Target, a NIPSNAP family containing protein from Dickeya: MSVFQLRTYTLKTAAAASQYAEIWYRHIESLKLFHIETHGVFRPQENDRQVVALVSYADGVDIQATTLAYMSSDAFHADMAGFEMAMIENVEETQLIALPASPLQ

Starting binder, a nanobody (VHH): EVQLVESGGGLVQPGGSLRLSCAASGFILSLFGMSWVRQAPGKGLEWIGRINFAGSIKYNPSLKSLVTISRDNSKNTLYLQMNSLRAEDTATYYCARHKIFSHRIDYWGQGTTVTVSS

Backbone model:
């Protein structure tokens, strides 16, 4: 049973949010190296400084350790090349368990 | 083993400046959100500010003119610069680590005491 994580990134500017949204095309693939599946990446209609991603981890995975390994990896750093990290103002996350009838499992 | 060790506290005269250090071990400091928090004698905890994993900083609005948070990733060390110190800044100062992508603190340092007195 997968554990889901909804991540909301707030960028300092709308331009940075657009740049970070483009980076997520690369994150979708690089996250697979760490067995993290992306189910969607979104732009909130009412906030042009945000990018929202829904990902999942296999059951029993140490999410913190896996995230640390990913963020330390060459793949992550390659994805982030040319992007000023300090433009990420805030990241919030909610961990979720799918209900039995949920289309995503 | 995760450890956070604050240093640089001591006695300082009013109007003085002081830089506190928080040496982190057992984890890579730049991958986590980190906060400074203080506790004046007989008072509750007061949040000073936070630097997130990406290097973005937010301050308590009532304190932001007095303090600057920085980090040195090569030394795995967090800093708190304090200027124009007053008696009410007398407190024990703690650094704290947040869980990844969370507002929740999972590790605290032992604290370093700053006394502002003439």
């Amino acid at each position: 049973m997968s554990v889901f994580q909804l991540r909301t990134y707030t960028l300092k500017t709308a331009a940075a949010a657009s740049q970070y949204a483009e980076i997520w095309y690369r994150h979708i693939e690089s996250l697979k190296l760490f067995h993290i599946e992306t189910h969607g990446v979104f732009r909130p209609q009412e906030n042009d400084r945000q990018v929202v991603a829904l990902v999942s981890y296999a059951d029993g995975v140490d999410i913190q350790a896996t995230t640390l390994a990913y963020m330390s990896s060459d793949a992550f750093h390659a994805d982030m090349a040319g992007f000023e990290m300090a433009m990420i103002e805030n990241v919030e996350e909610t961990q979720l368990i799918a209900l039995p009838a949920s289309p995503l499992q | 083993e995760v450890q956070l060790v604050e240093s640089g506290g001591g006695l300082v005269q009013p109007g003085g400046s002081l830089r506190l250090s928080c040496a982190a071990s057992g984890f890579i400091l730049s991958l986590f959100g980190m906060s400074w928090v203080r506790q004046a004698p007989g008072k509750g905890l007061e949040w000073i500010g936070r630097i997130n994993f990406a290097g973005s900083i937010k301050y308590n609005p009532s304190l932001k003119s007095l303090v600057t948070i920085s980090r040195d990733n090569s030394k795995n060390t967090l800093y708190l610069q304090m200027n124009s110190l007053r008696a009410e800044d007398t407190a024990t100062y703690y650094c704290a680590r947040h869980k990844i992508f969370s507002h929740r603190i999972d590790y605290w340092g032992q604290g370093t005491t700053v006394t502002v007195s003439s």

The site on the target combines helical residues (Q64, T67, L68, M71, S72, M85, A86), strand residues (Q5, R7, E89 to E93) and the loop residues K12 and I88. Numbering is sequential along each chain, rather than by an antibody scheme, and all mutations are in the binder. Every structure and binding effect here is predicted by computation, not measured in a laboratory.

## Design 1

Q: The starting binder is the current lead. Its R50 grazes target N90, and its D106 has no steady contact. What comes of R to E at position 50 with D to S at position 106?

A: The design ranks lower, and no reliable binding pose emerges. Reversing the charge near target E89 may be unfavorable, but the two mutations are not tested separately.

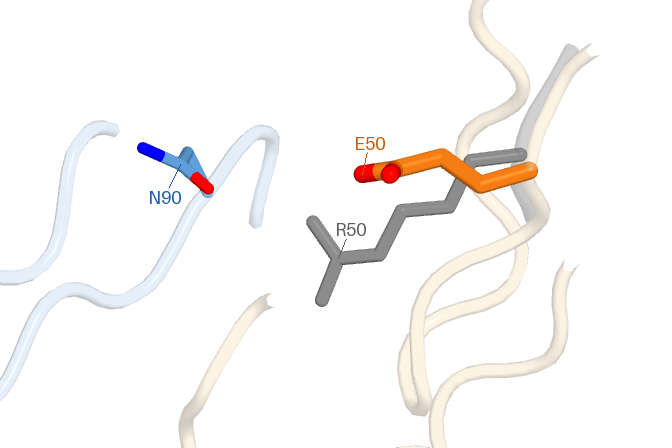
R to E at position 50 beside target N90, with the old side chain gray, the new one orange and target residues blue. In every panel, a dashed line is a polar contact in that particular model; only those that persist from model to model count as bonds in the text.

## Design 2

Q: In CDR2, A54 rests against target M85 and I88 and shares a backbone hydrogen bond with A86. Binder S56 skims target K12, A86, I88 and E89. How do A to M at position 54 and S to K at position 56 fare?

A: Computed binding goes down sharply, and the pose is uncertain. Methionine may be too large where the backbones meet, and lysine may repel target K12.

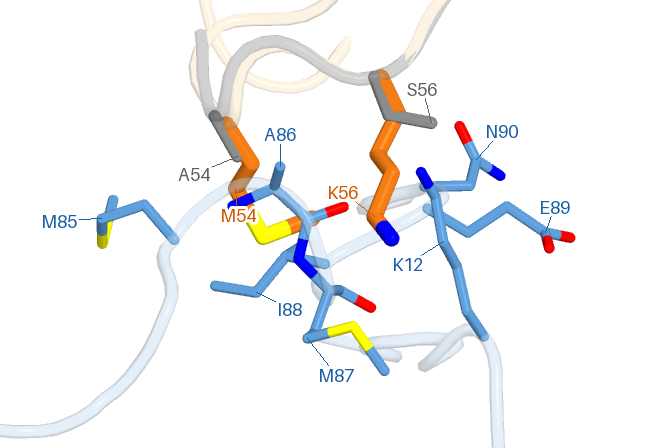
A to M at position 54 and S to K at position 56, overlaid on the earlier pose near target K12 and M85 to N90.

## Design 3

Q: Binder A54 sits against target M85, A86 and I88. In CDR3, K99 grazes target Q64, while I100 contacts Q64, T67 and L68. What about A to G at position 54, K to R at position 99 and I to P at position 100?

A: Together they are predicted to be very harmful, leaving no dependable pose. Proline is a plausible cause, since it restricts the loop's backbone, though any of the three could contribute.

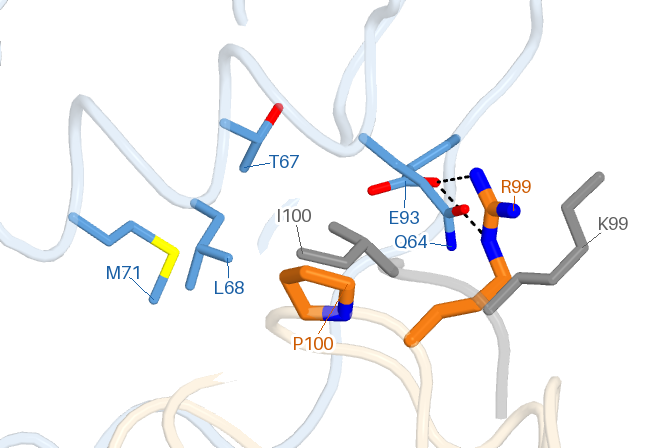
I to P at position 100 and K to R at position 99, with target Q64, T67, L68, M71 and E93.

## Design 4

Q: L31 in CDR1 lies against target L68 and M71, and binder R50 brushes target N90. What follows from L to D at position 31 with R to N at position 50?

A: This design ranks far lower and cannot be placed with confidence. Aspartate would put a charge against a hydrophobic patch, and losing the arginine may add to the cost.

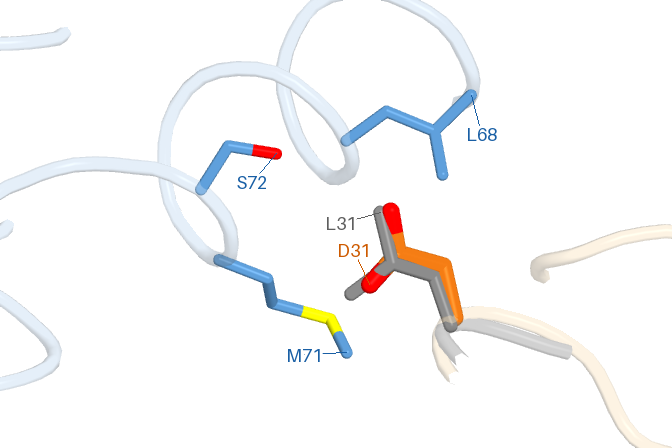
L to D at position 31, overlaid on the earlier pose beside target L68, M71 and S72.

## Design 5

Q: Binder F32 and I100 both touch target L68, and I100 also reaches Q64 and T67. How does the binder respond to F to Y at position 32 and I to P at position 100?

A: The pair is predicted to be strongly deleterious, with no settled pose. Proline may again distort CDR3, so the effect of tyrosine's added hydroxyl remains unknown.

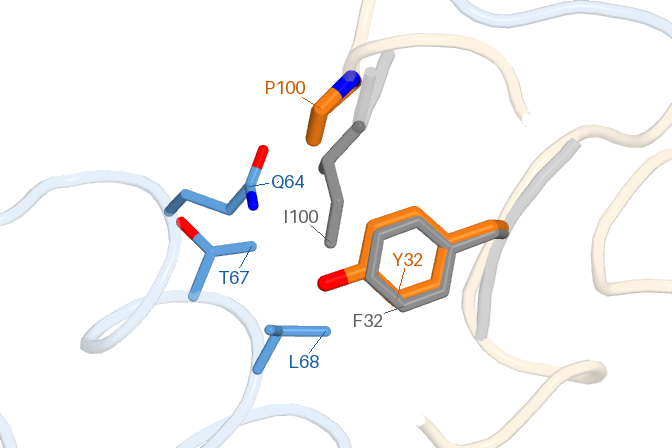
I to P at position 100 and F to Y at position 32, overlaid on the earlier pose with target Q64, T67 and L68.

## Design 6

Q: Binder L31 contacts target L68 and M71, binder A54 meets target M85, A86 and I88, and F101 in CDR3 spans target R7, T67, M71, V91 and E93. What do L to E at position 31, A to M at position 54 and F to H at position 101 do?

A: Computed binding goes far down, and the pose is unreliable. Two hydrophobic side chains become polar and a small one grows, which could disturb all three CDRs.

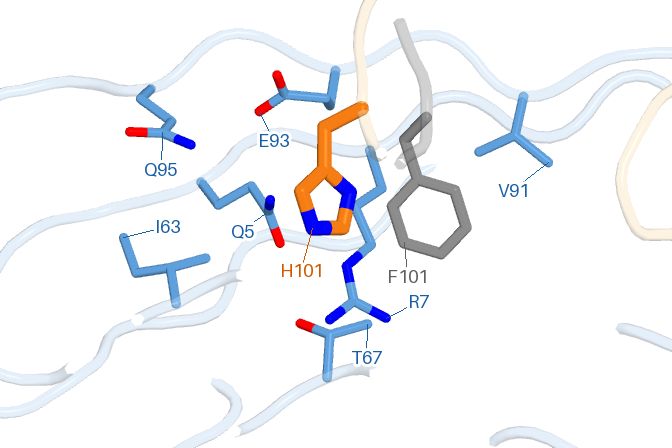
F to H at position 101, overlaid on the earlier pose among target residues including R7, T67, V91 and E93.

## Design 7

Q: N52 in CDR2 hydrogen bonds to the backbone of target I88 and E89, as binder A54 does to that of A86. What is the effect of N to R at position 52 with A to M at position 54?

A: The result ranks much lower and lacks a trustworthy pose. These hydrogen bonds probably need a close approach that long side chains prevent.

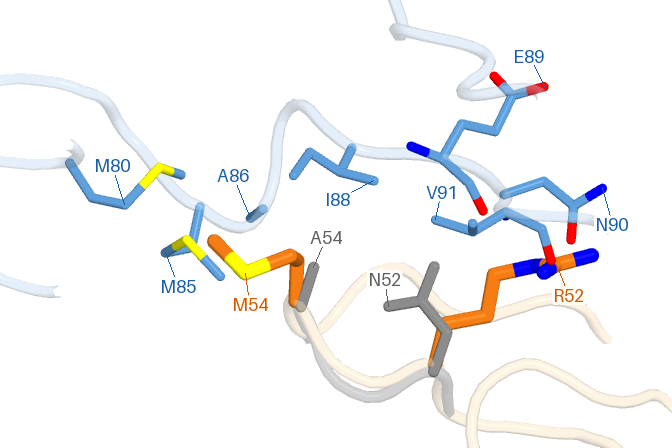
A to M at position 54 and N to R at position 52, overlaid on the earlier pose near target M85, A86, I88 and E89.

## Design 8

Q: G33 in CDR1 has no steady contact, binder S56 skims target K12, A86, I88 and E89, and H103 in CDR3 grazes target N90 and E92. What happens with G to S at position 33, S to A at position 56 and H to S at position 103?

A: Computed binding goes up, and this becomes the current lead. S33 still has no steady contact, A56 keeps the same light ones, and S103 brushes target E92. Elsewhere, binder R50 gains a hydrogen bond to target N90, and binder F101 gains a backbone hydrogen bond with target E93, while binder F53 loses contact with target I88. The benefit may come indirectly, from the loops settling against the target strand, and no single mutation can be credited.

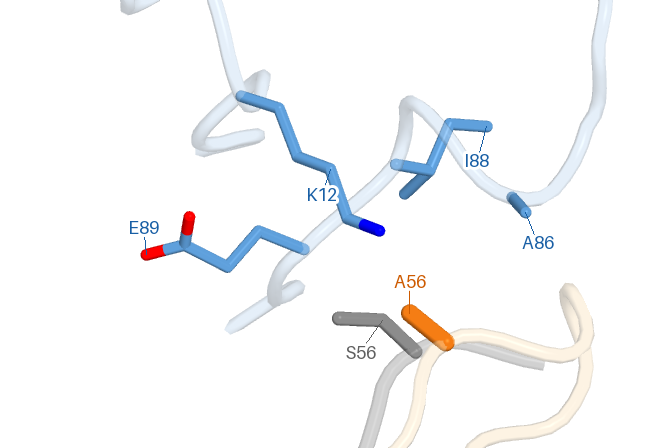
S to A at position 56, with target K12, A86, I88 and E89.

## Design 9

Q: Binder R50 now bonds to target N90, binder A54 meets target M85 and A86, and binder S103 brushes target E92. How do R to Q at position 50, A to V at position 54 and S to R at position 103 compare?

A: They are predicted to be very harmful, and no clear pose results. Branched valine may crowd the backbone contact, though either other mutation could also be responsible.

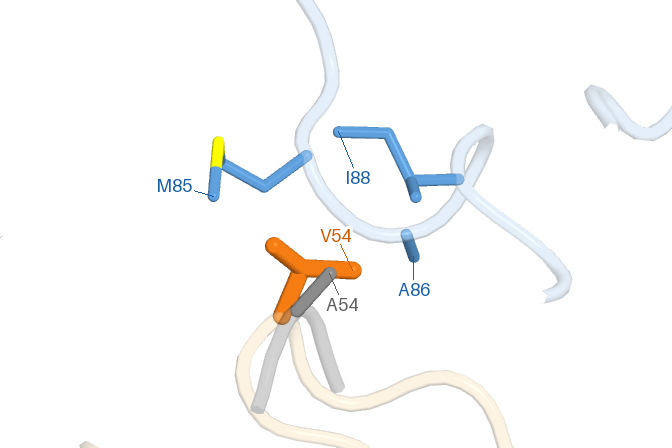
A to V at position 54, overlaid on the earlier pose with target M85, A86 and I88.

## Design 10

Q: Binder A54 touches target M85 and bonds to A86, while binder I100 lies along target Q64, T67, L68 and M71. What comes of A to G at position 54 and I to L at position 100?

A: The design ranks higher and takes over as the current lead. G54 gives up target M85 but keeps the backbone bond to A86, L100 rests on target T67 and L68, and binder F53 regains target I88. Glycine may let CDR2 sit closer, or leucine may suit the helix better. The result also suggests that glycine is not the main problem in design 3.

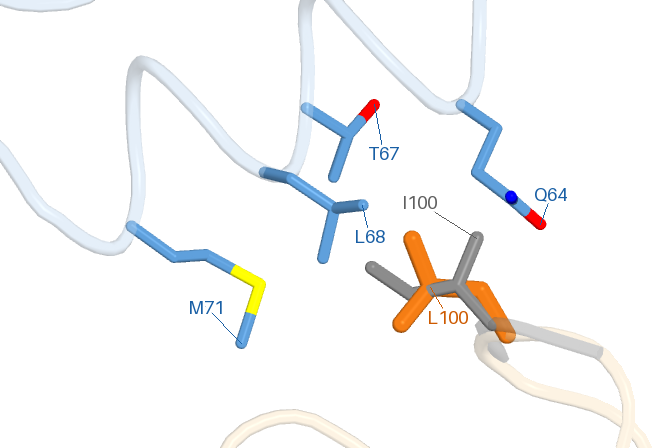
I to L at position 100, with target Q64, T67, L68 and M71.

## Design 11

Q: S102 in CDR3 only brushes target V91 and E92. What does S to D at position 102 do alone?

A: Computed binding goes down steeply. D102 makes no steady contact, binder F101 loses its backbone bond with target E93, and binder F32 loses a contact with target Q64. Repulsion from target E92 and E93 probably pushes the loop away from the strand.

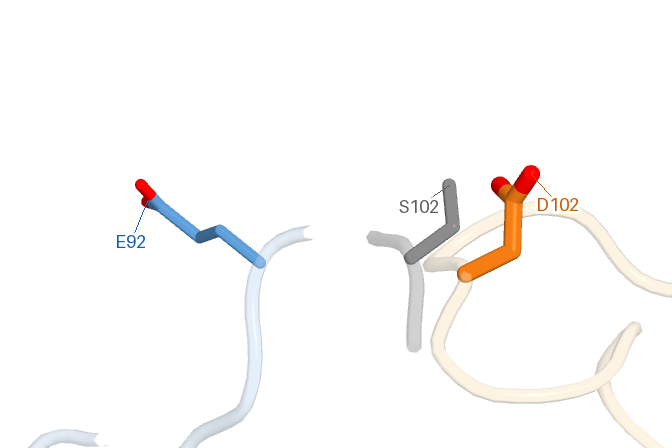
S to D at position 102, with target E92.

## Design 12

Q: Binder A56 rests on target A86, and binder L100 on target T67 and L68. What if A to S at position 56 and L to I at position 100 restore the starting residues?

A: This design ranks lower. S56 only skims target K12, A86, I88 and E89. I100 contacts target Q64, T67 and L68 and adds a backbone hydrogen bond to Q64, while binder F32 loses its contact with Q64. Looser packing at position 56 may matter, but these mixed changes do not clearly explain the result.

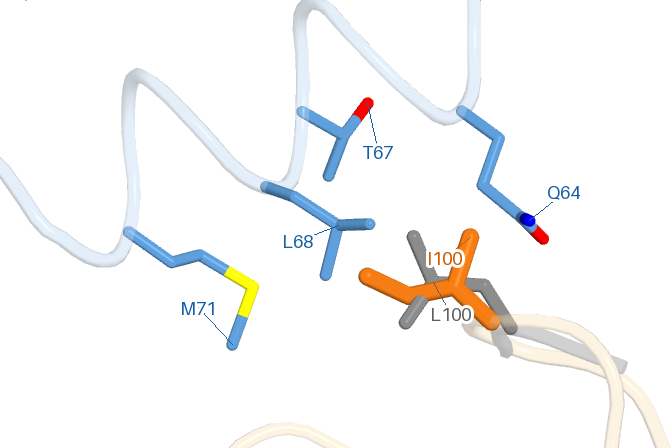
L to I at position 100, with target Q64, T67, L68 and M71.

## Design 13

Q: In the current lead, R50 makes only light contact with target E89 and N90. How does R to F at position 50 fare?

A: It is predicted to be strongly deleterious, and the pose becomes uncertain. Such light contacts do not explain so large an effect. Every design that replaces R50 ranks lower, so its positive charge may complement the acidic strand, or its side chain may support the binder's own loops.

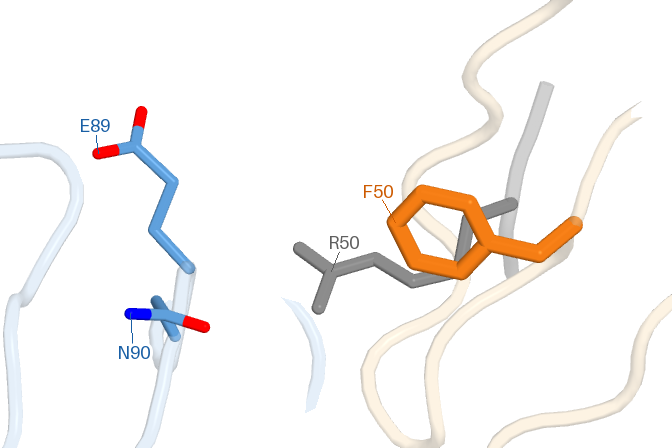
R to F at position 50, with target E89 and N90.

## Design 14

Q: F53 in CDR2 nestles among target M71, M85, I88 and V91, and binder S102 grazes target V91 and E92. What follows from F to I at position 53 with S to G at position 102?

A: The design ranks far lower, without a reliable pose. Isoleucine may underfill the hydrophobic pocket, and glycine may loosen CDR3.

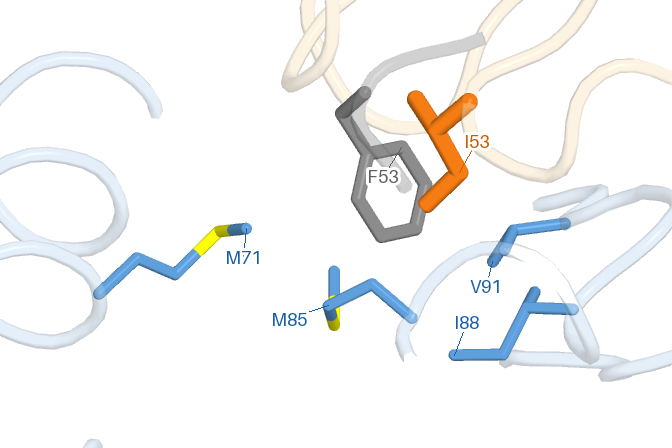
F to I at position 53, with target M71, M85, I88 and V91.

## Design 15

Q: With binder F53 again among target M71, M85, I88 and V91, what does F to V at position 53 do by itself?

A: This single mutation is predicted to be very harmful, and the binder finds no dependable placement. Hydrophobic character alone seems insufficient, as the pocket probably needs the reach and flat surface of the ring.

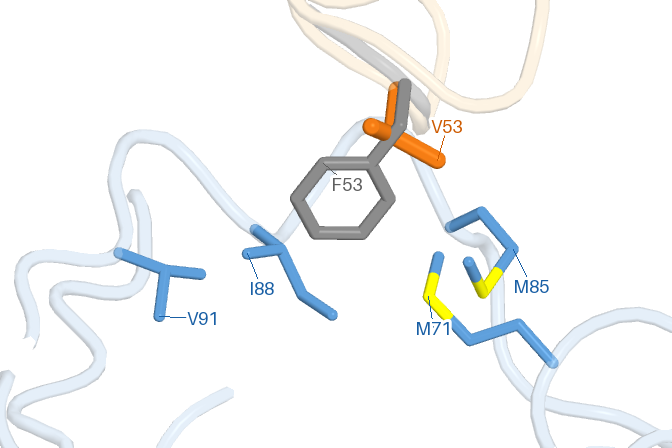
F to V at position 53, overlaid on the earlier pose with target M71, M85, I88 and V91.

## Design 16

Q: Binder A56 lies against target A86. What is the effect of A to F at position 56?

A: The mutation is predicted to be beneficial and joins the current lead. F56 keeps the contact with target A86 and also rests against E89. The larger ring likely covers surface that alanine cannot reach.

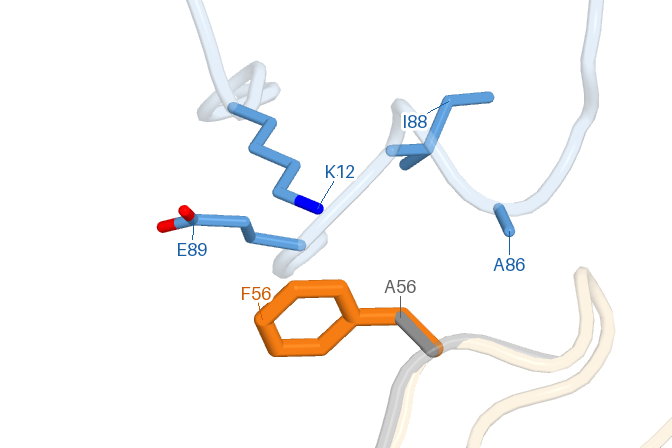
A to F at position 56, with target K12, A86, I88 and E89.

## What the predictions favor

Design 16 is the best overall and ranks far higher than the start: EVQLVESGGGLVQPGGSLRLSCAASGFILSLFSMSWVRQAPGKGLEWIGRINFGGFIKYNPSLKSLVTISRDNSKNTLYLQMNSLRAEDTATYYCARHKLFSSRIDYWGQGTTVTVSS

It carries G to S at position 33, A to G at position 54, S to F at position 56, I to L at position 100 and H to S at position 103.

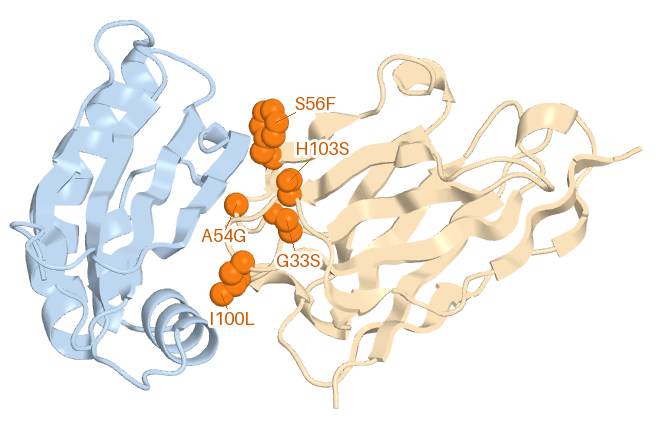
The whole final complex, with the target pale blue, the binder pale orange and side chains that differ from the start as orange spheres.

The predictions favor a hydrophobic center built on two binder rings: F53 among target M71, M85, I88 and V91, and F101 between the target's helix and strands. Binder L31, F32 and L100 cover the helix around target L68, and a further ring at position 56 helps by covering target A86 and E89. Of these positions, only 53 and 56 are tested alone.

Hydrogen bonds secure the edge, linking binder N52 to the backbone of target I88 and E89, and the backbones of binder G54, F101 and S103 to target A86, E93 and E92, respectively. The higher-ranking designs keep a very small residue at position 54, arginine at 50 and serine at 102.

The clearest things to avoid are a small aliphatic residue at position 53, an acid at 102 and phenylalanine in place of R50. Combined mutations also argue, less firmly, against acids at 31, larger side chains at 52 or 54, proline at 100 and histidine at 101.